The starting design was a 117-residue nanobody (VHH) directed at the ryanodine receptor Ryr from Bacteroidales, of which the sequence below may be a single domain. All structures and binding outcomes were computed, not measured.

Target sequence: MTKTKYEPHPVDTSDISLPAELTPLIDDMCRNVHEVWAATRIAQGWTYGARRDDAAKHHPCLVPYDDLTDEEREFDRNTSLETIKLILKLGFKINKG

Starting binder sequence: DVQLVESGGGVVQPGGSLRLSCVASGYTVRTYPHGWYRQAPGKEREKVAHILRGGSTSYADSAKGRFTISRDESKNTVYLQMNSLRPEDTAAYYCRAHNDGEKESYWGQGTLVTVSS

Backbone model:
Amino acid sequence: MTKTKYEPHPVDTSDISLPAELTPLIDDMCRNVHEVWAATRIAQGWTYGARRDDAAKHHPCLVPYDDLTDEEREFDRNTSLETIKLILKLGFKINKG
Amino acid sequence: DVQLVESGGGVVQPGGSLRLSCVASGYTVRTYPHGWYRQAPGKEREKVAHILRGGSTSYADSAKGRFTISRDESKNTVYLQMNSLRPEDTAAYYCRAHNDGEKESYWGQGTLVTVSS
Repeated sequence: MTKTKYEPHPVDTSDISLPAELTPLIDDMCRNVHEVWAATRIAQGWTYGARRDDAAKHHPCLVPYDDLTDEEREFDRNTSLETIKLILKLGFKINKG
Repeated sequence: DVQLVESGGGVVQPGGSLRLSCVASGYTVRTYPHGWYRQAPGKEREKVAHILRGGSTSYADSAKGRFTISRDESKNTVYLQMNSLRPEDTAAYYCRAHNDGEKESYWGQGTLVTVSS
């Protein structure tokens, strides 16, 4: 039973275009986001299973990043892409040093 | 409580158009990336189109230039506009929502599209 329904409103970044030179950065971020997620799940006792099973703590994405399907990696770009777009929307520039 | 209900399928002649709808409940469509997938009899289910949370889209080669994925937050609905339909587009079409934080997808039950003369 909840007293107040929380409804998140992330910043809209749809007006921001990703500069092409940042694509490798996004790819590296996506890999690390997956690795952190996987490490957290493994620390909680999860292992690979072909289908998600919360009682057995099995997850089909507990594989190396390069073994994920192309479709899964496309979806995983979402978090990293929005983060980079937010940085740019806030007026920052990103340069490789 | 996440549910996806597809509609808008039907029988259409080659060259025709259809708009598929995927009405979401239990969440707002801006929350997750979405996709349309299809499965013809005897074939593997395949991606048709994706739309990410921020609005970026991508399409299978077979769909580029003919199909458009979109969403309408006021109706909590994801659409697939299919133009210039061909007999090889005949399939069951499925809506997919992907919780990228949990790496888990939700699927609708599908809507049948038949393209025949």

Residues are numbered sequentially along each chain, not by an antibody scheme. The binder sat across an acidic target helix, with its P33, H50, L52, R96 and H98 gathered around target F75. Framework residues Y37 and K47 met target E71. In CDR3, K103 lay against target W37 and C61 and paired with target D76, while E102 formed salt bridges with target R41 and R52.

## Candidate 1

The model suggested that R53V, N99D and G101A together left affinity higher than in the starting design. In CDR2, V53 kept the arginine's packing and backbone hydrogen bond with target N78. In CDR3, position 99 still had no stable partner, A101 lost the backbone bond to target W37, and D100 gained a bond to the backbone of target T79. These small changes did not clearly explain the gain. The candidate became the incumbent, the best design so far and the base for further mutations.

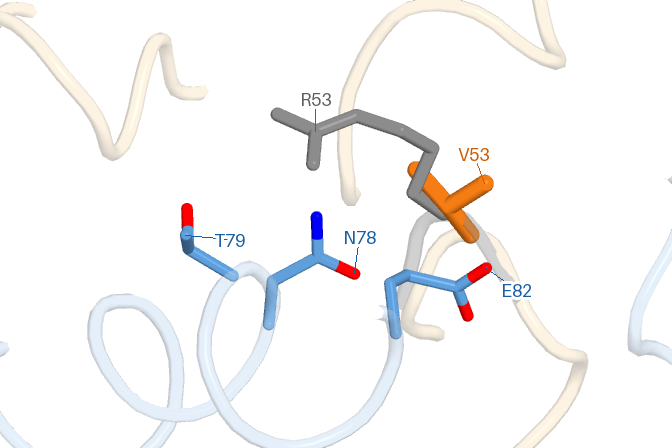
R53V, with the old side chain in gray, the new one in orange and target N78, T79 and E82 in blue. Each close-up shows one of several predicted models, with close polar atoms joined by dashes; the text follows the consensus of the predictions, so the two can differ.

## Candidate 2

With S56Y, S58A and D100S, binding was predicted to be severely compromised, and the incumbent stayed. Y56 in CDR2 reached target L81 and K85, but A58 lacked the hydroxyl that had bonded to target E74, and the shorter S100 lost the bonds to target T79. The added packing apparently could not replace these polar contacts.

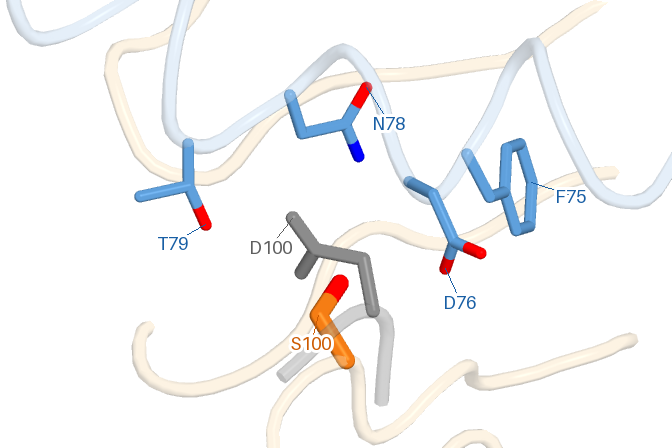
D100S beside target F75, D76, N78 and T79.

## Candidate 3

When G35P and L52I were introduced, predicted binding fell steeply, and neither was kept. P35 in CDR1 settled against target F75, while I52 in CDR2 traded that ring for target E82. Binder V53 lost its backbone bond to target N78. A rigid proline or a β-branched isoleucine may have disturbed the fit against the helix.

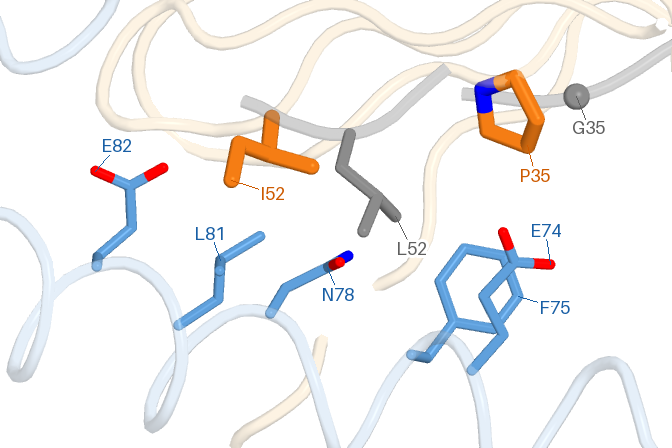
L52I and G35P with target F75, N78 and E82.

## Candidate 4

The computed affinity of the P33S, D100F variant came out behind the incumbent's, so it was dropped. S33 in CDR1 stayed against target F75 and added a hydrogen bond to target N78. F100 still touched N78 but had no polar group to offer target T79. Binder H98 and K103 also lost hydrogen bonds, suggesting a wider loosening of CDR3.

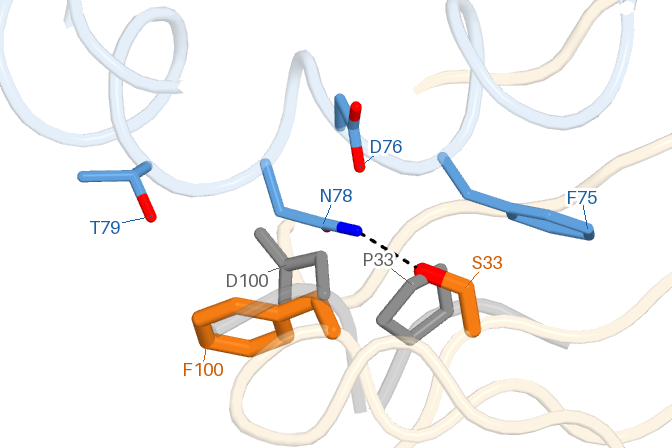
D100F and P33S near target F75, N78 and T79.

## Candidate 5

Against the incumbent, the H50T, L52D, S58R, R96Y variant lost heavily on predicted affinity and was discarded. T50 gave up the histidine's contacts with target E71, E74 and F75, and Y96 forfeited a salt bridge to target E72. D52 paired with target K85 but lay near target E82, while R58 approached target R77. Repulsion between like charges probably compounded the lost packing.

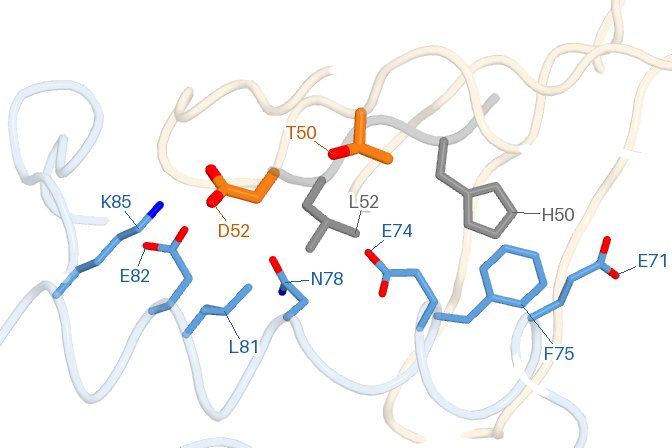
L52D and H50T facing target E71, E74, F75, E82 and K85.

## Candidate 6

R30Y with L52Y was expected to weaken the complex, and the incumbent stood. Position 30 in CDR1 remained marginal, grazing target P10 instead of D12. Y52 hydrogen-bonded to target E74 but left F75, and binder P33, H50 and V53 lost contacts with the helix. The larger ring may have displaced its neighbours.

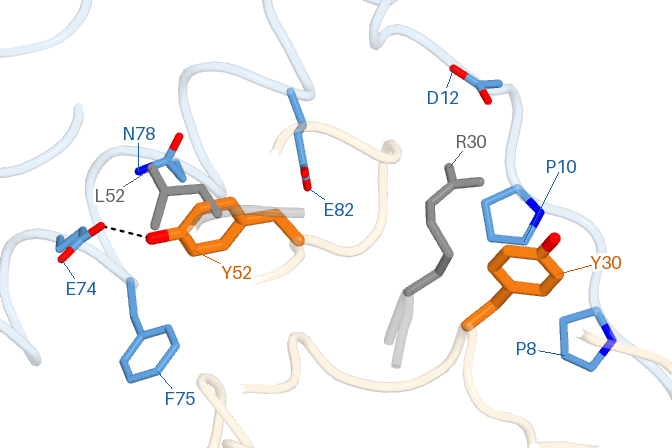
L52Y and R30Y with target P10, D12, E74, F75 and N78.

## Candidate 7

The model suggested that H50W, V53Q, D100L and E102T left affinity far lower, and the set was rejected. The binder could not be placed reliably, so its new contacts were unknown. The mutations removed side chains that had bonded to target E74, T79 and R41, any of which could have mattered.

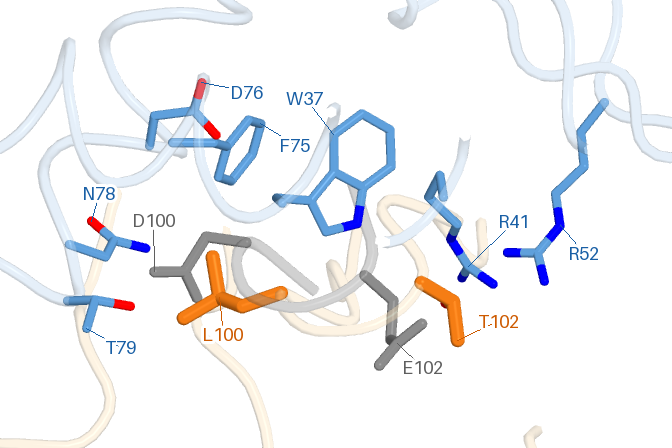
E102T and D100L with target R41, R52, N78 and T79.

## Candidate 8

With G35A, L52A and D100T, modelled binding was badly compromised, leaving the incumbent in place. A35 gained contact with target F75, but the small A52 touched target E82 instead of F75 and N78. T100 only brushed target D76 and T79, and binder H50 moved its hydrogen bond from target E74 to N78. Both CDR2 and CDR3 seemed to have lost purchase.

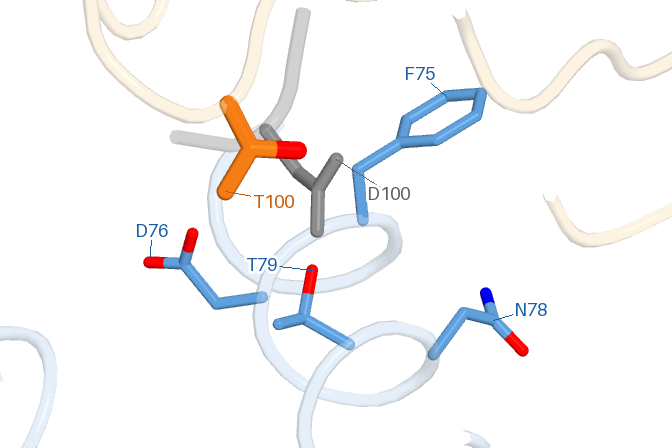
D100T next to target F75, D76, N78 and T79.

## Candidate 9

When R96M, D100Q and K103V were made in CDR3, predicted binding dropped sharply, and none was retained. No dependable complex emerged. Each mutation removed a charge, and the salt bridges from R96 to target E72 and from K103 to target D76 could no longer form, a plausible cost on so acidic a surface.

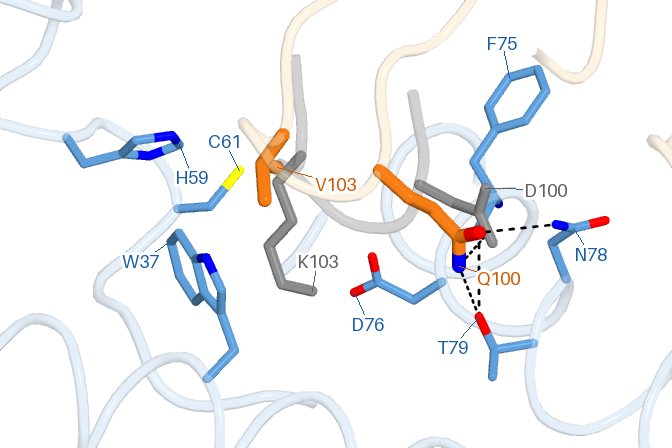
K103V and D100Q with target W37, C61, D76 and T79.

## Candidate 10

The predicted affinity of the R30K, G35A, V53L, S56F variant came out far behind that of the incumbent, which remained. Its placement on the target was uncertain. Of the replaced residues, only V53 had made firm contact, with target N78, so the earlier contacts did not explain a loss this large.

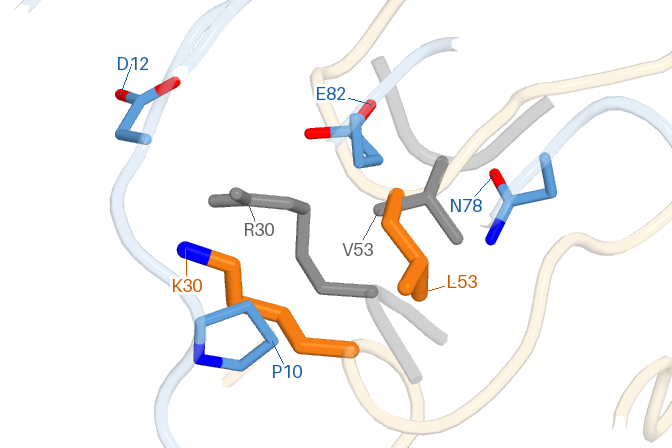
V53L and R30K with target P10, D12, N78 and E82.

## Candidate 11

The P33K, L52F, A101L, K103L variant lost to the incumbent by a wide margin on computed affinity and was set aside. No trustworthy binding geometry was obtained. L103 could not reproduce the lysine's bonds to target H34 and D76, and the larger residues at binder positions 33 and 52 may have crowded target F75 and N78.

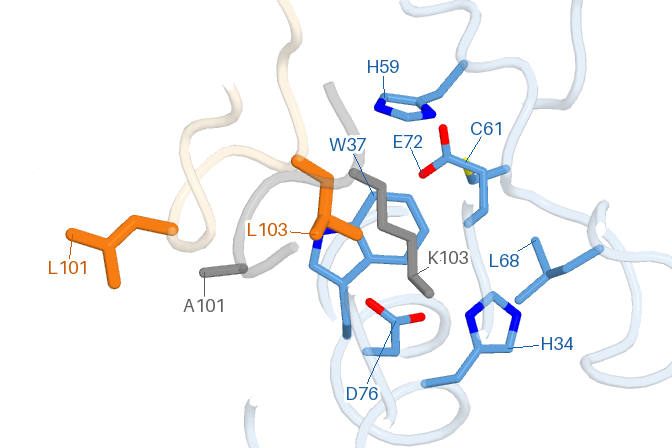
K103L and A101L with target H34, W37, C61 and D76.

## Candidate 12

G35Y, H50L, D100N and A101F were expected to leave the complex about as strong as before, so the incumbent was kept. L50 largely withdrew from the helix, but Y35 lay against target E74 and F75 and hydrogen-bonded to E74 and N78, perhaps compensating. N100, close to aspartate in shape, still bonded to target T79 and added bonds to D76 and the F75 backbone. The backbone of F101 bonded to target W37.

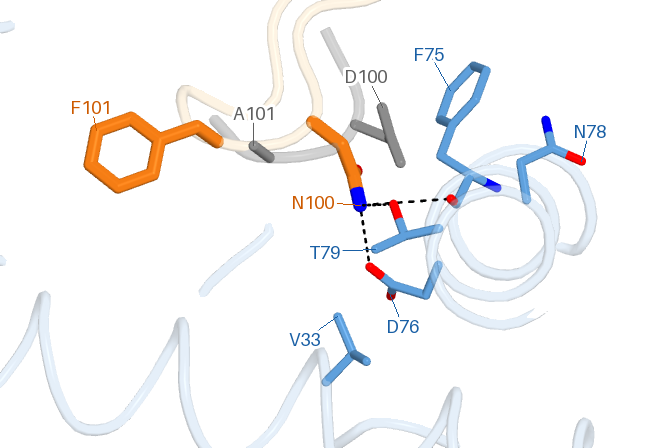
D100N and A101F near target V33, F75, D76 and T79.

## Candidate 13

The model suggested that V53T and S56N left affinity higher than before, and this became the incumbent. T53, shaped like valine, preserved the contacts with target N78 and added a hydrogen bond through its hydroxyl. Where serine had only skimmed target K85, N56 bonded to it and rested on target L81. These CDR2 gains apparently outweighed the loss of bonds from binder R96 and H98 to target E72 and D76.

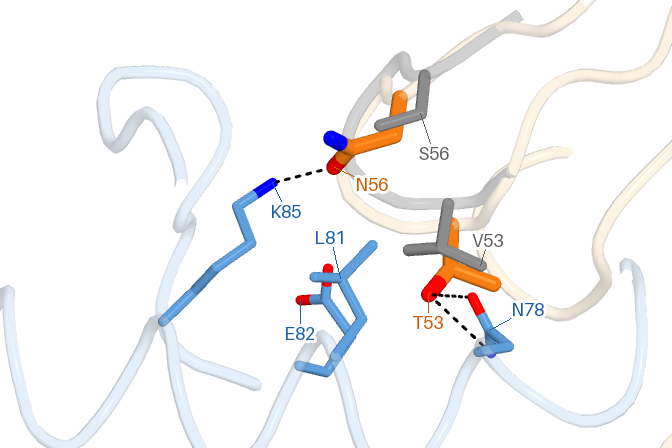
V53T and S56N beside target N78, L81, E82 and K85.

## Candidate 14

With Y32L and N56S, binding was predicted to suffer, and the pair was not adopted. S56 made only glancing contact with target L81 and K85, losing the asparagine's packing and hydrogen bond. That was the likelier cause in this setting, since CDR1 position 32 had no lasting target contact before or after, although an effect on loop shape remained possible.

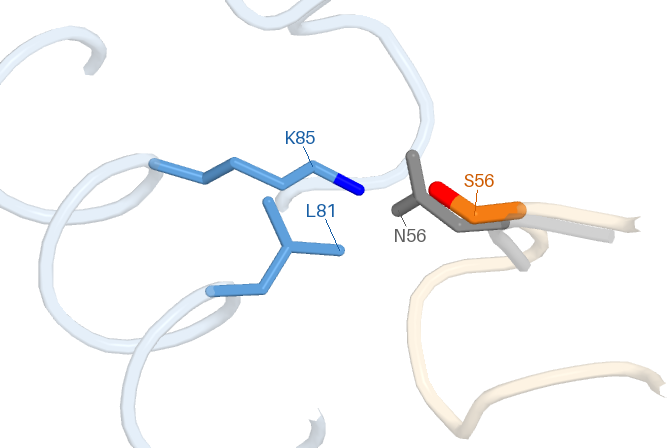
N56S with target L81 and K85.

## Candidate 15

When R30W, T53R, N56S and H98M were combined, predicted binding went up, giving a new incumbent. The binder shifted on the target. W30 exchanged a salt bridge with target D12 for packing against H9 and P10, and R53 left target N78 to lie on P10 and pair with E82. M98 gave up a bond to target E72 and rested on E74 and F75.

S56 now hydrogen-bonded to target K85 and the I16 backbone. The value of R53 and S56, both starting residues, thus seemed to depend on how the binder sat, though no single mutation could be credited.

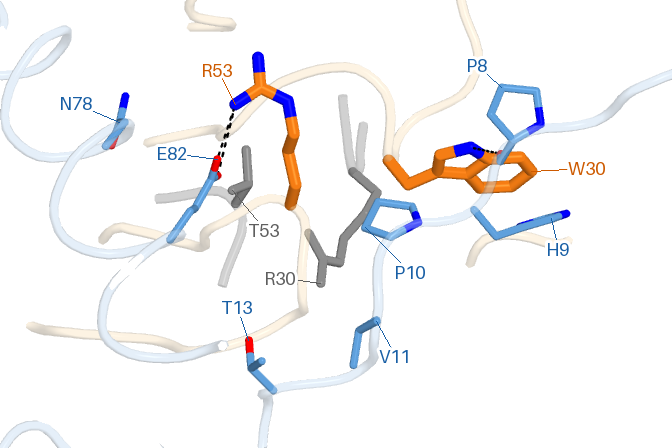
R30W and T53R with target H9, P10, N78 and E82.

## Candidate 16

The modelled affinity of the P33V, G55D, D100I, E102D variant came out behind the incumbent's, and it was not carried forward. V33 still met target N78, and D102 kept the salt bridges to target R41 and R52. I100 removed a negative charge near target E82 but lost the hydrogen bond to N78, while D55 in CDR2 brought a carboxylate near target D12. Either of these last mutations may have contributed.

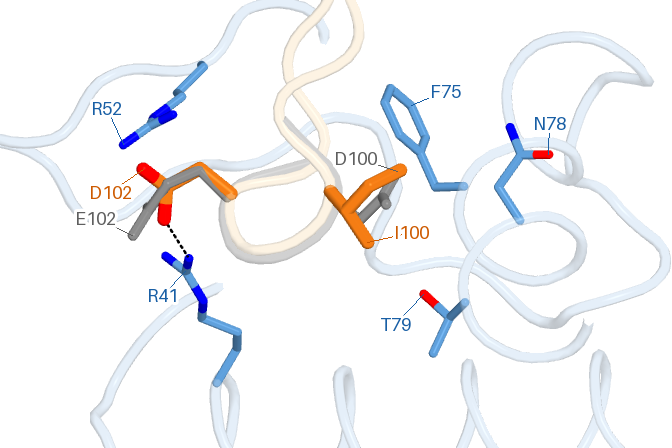
E102D and D100I near target R41, R52, F75 and N78.

## Candidate 17

Against the incumbent, the G54A, S56R, D100Y variant lost badly on predicted affinity and was rejected. Its orientation could not be established. G54 had bonded backbone to backbone with target T13 and S14, an approach that a methyl group might obstruct. R56 may also have been repelled by target K85, and Y100 may have been too bulky beside target N78.

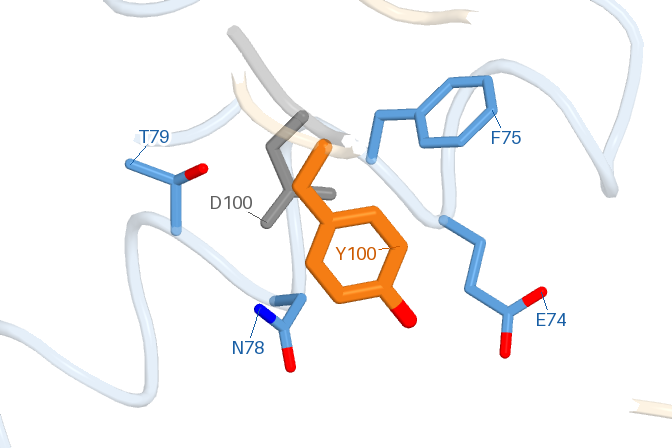
D100Y with target E74, F75, N78 and T79.

## Candidate 18

R53L with S105H was expected to weaken the complex, and the incumbent held. L53 retained contact with target P10 and the backbone bond to E82, but not the salt bridge. H105 in CDR3 engaged target F75 more fully than serine had, apparently too little to offset that loss and the reduced packing of binder W30, K47 and M98.

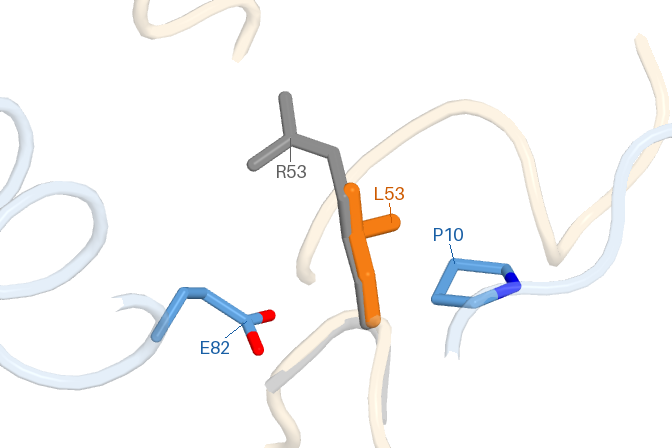
R53L beside target P10 and E82.

## Final design

Candidate 15 was the best overall, with a confidently modelled interface and predicted binding far better than at the start. Its net mutations were R30W, H98M, N99D and G101A.

Final binder sequence: DVQLVESGGGVVQPGGSLRLSCVASGYTVWTYPHGWYRQAPGKEREKVAHILRGGSTSYADSAKGRFTISRDESKNTVYLQMNSLRPEDTAAYYCRAMDDAEKESYWGQGTLVTVSS

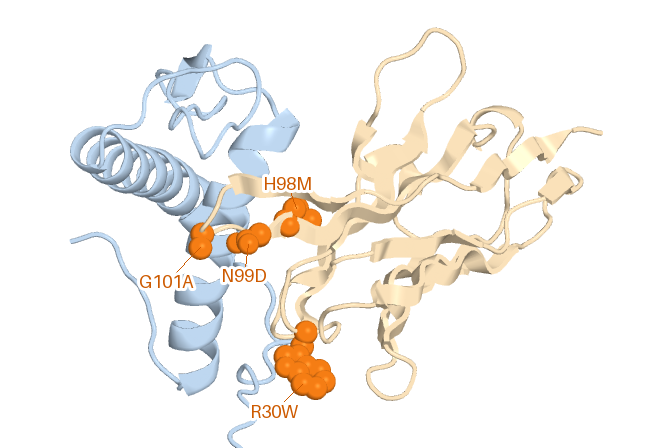
The whole final complex, with the target in pale blue, the binder in pale orange and side chains that differ from the start as orange spheres.

Because mutations were always tested in groups, preferences at single positions are inferences. The predictions favored a binder that covered the target helix from E71 to K85, combining nonpolar packing from L52 and M98 with basic framework residues, R45 and K47, opposite target E71 and E74. In the final arrangement, aromatic W30, basic R53 and small G54 and S56 extended the interface onto the target's N-terminal loop, with R53 also pairing with target E82. In CDR3, they favored a short hydrogen-bonding residue at 100 (aspartate, or possibly asparagine), lysine at 103 for target W37 and D76, and acidic residues at 102 and 104 facing the target's R41 and R52 patch.

The predictions disfavored every candidate that replaced binder P33, L52 or K103, placed a large side chain at 56, or put a hydrophobic one at 100. Loss of binder H50 appeared tolerable only in the candidate where Y35 supplied similar contacts.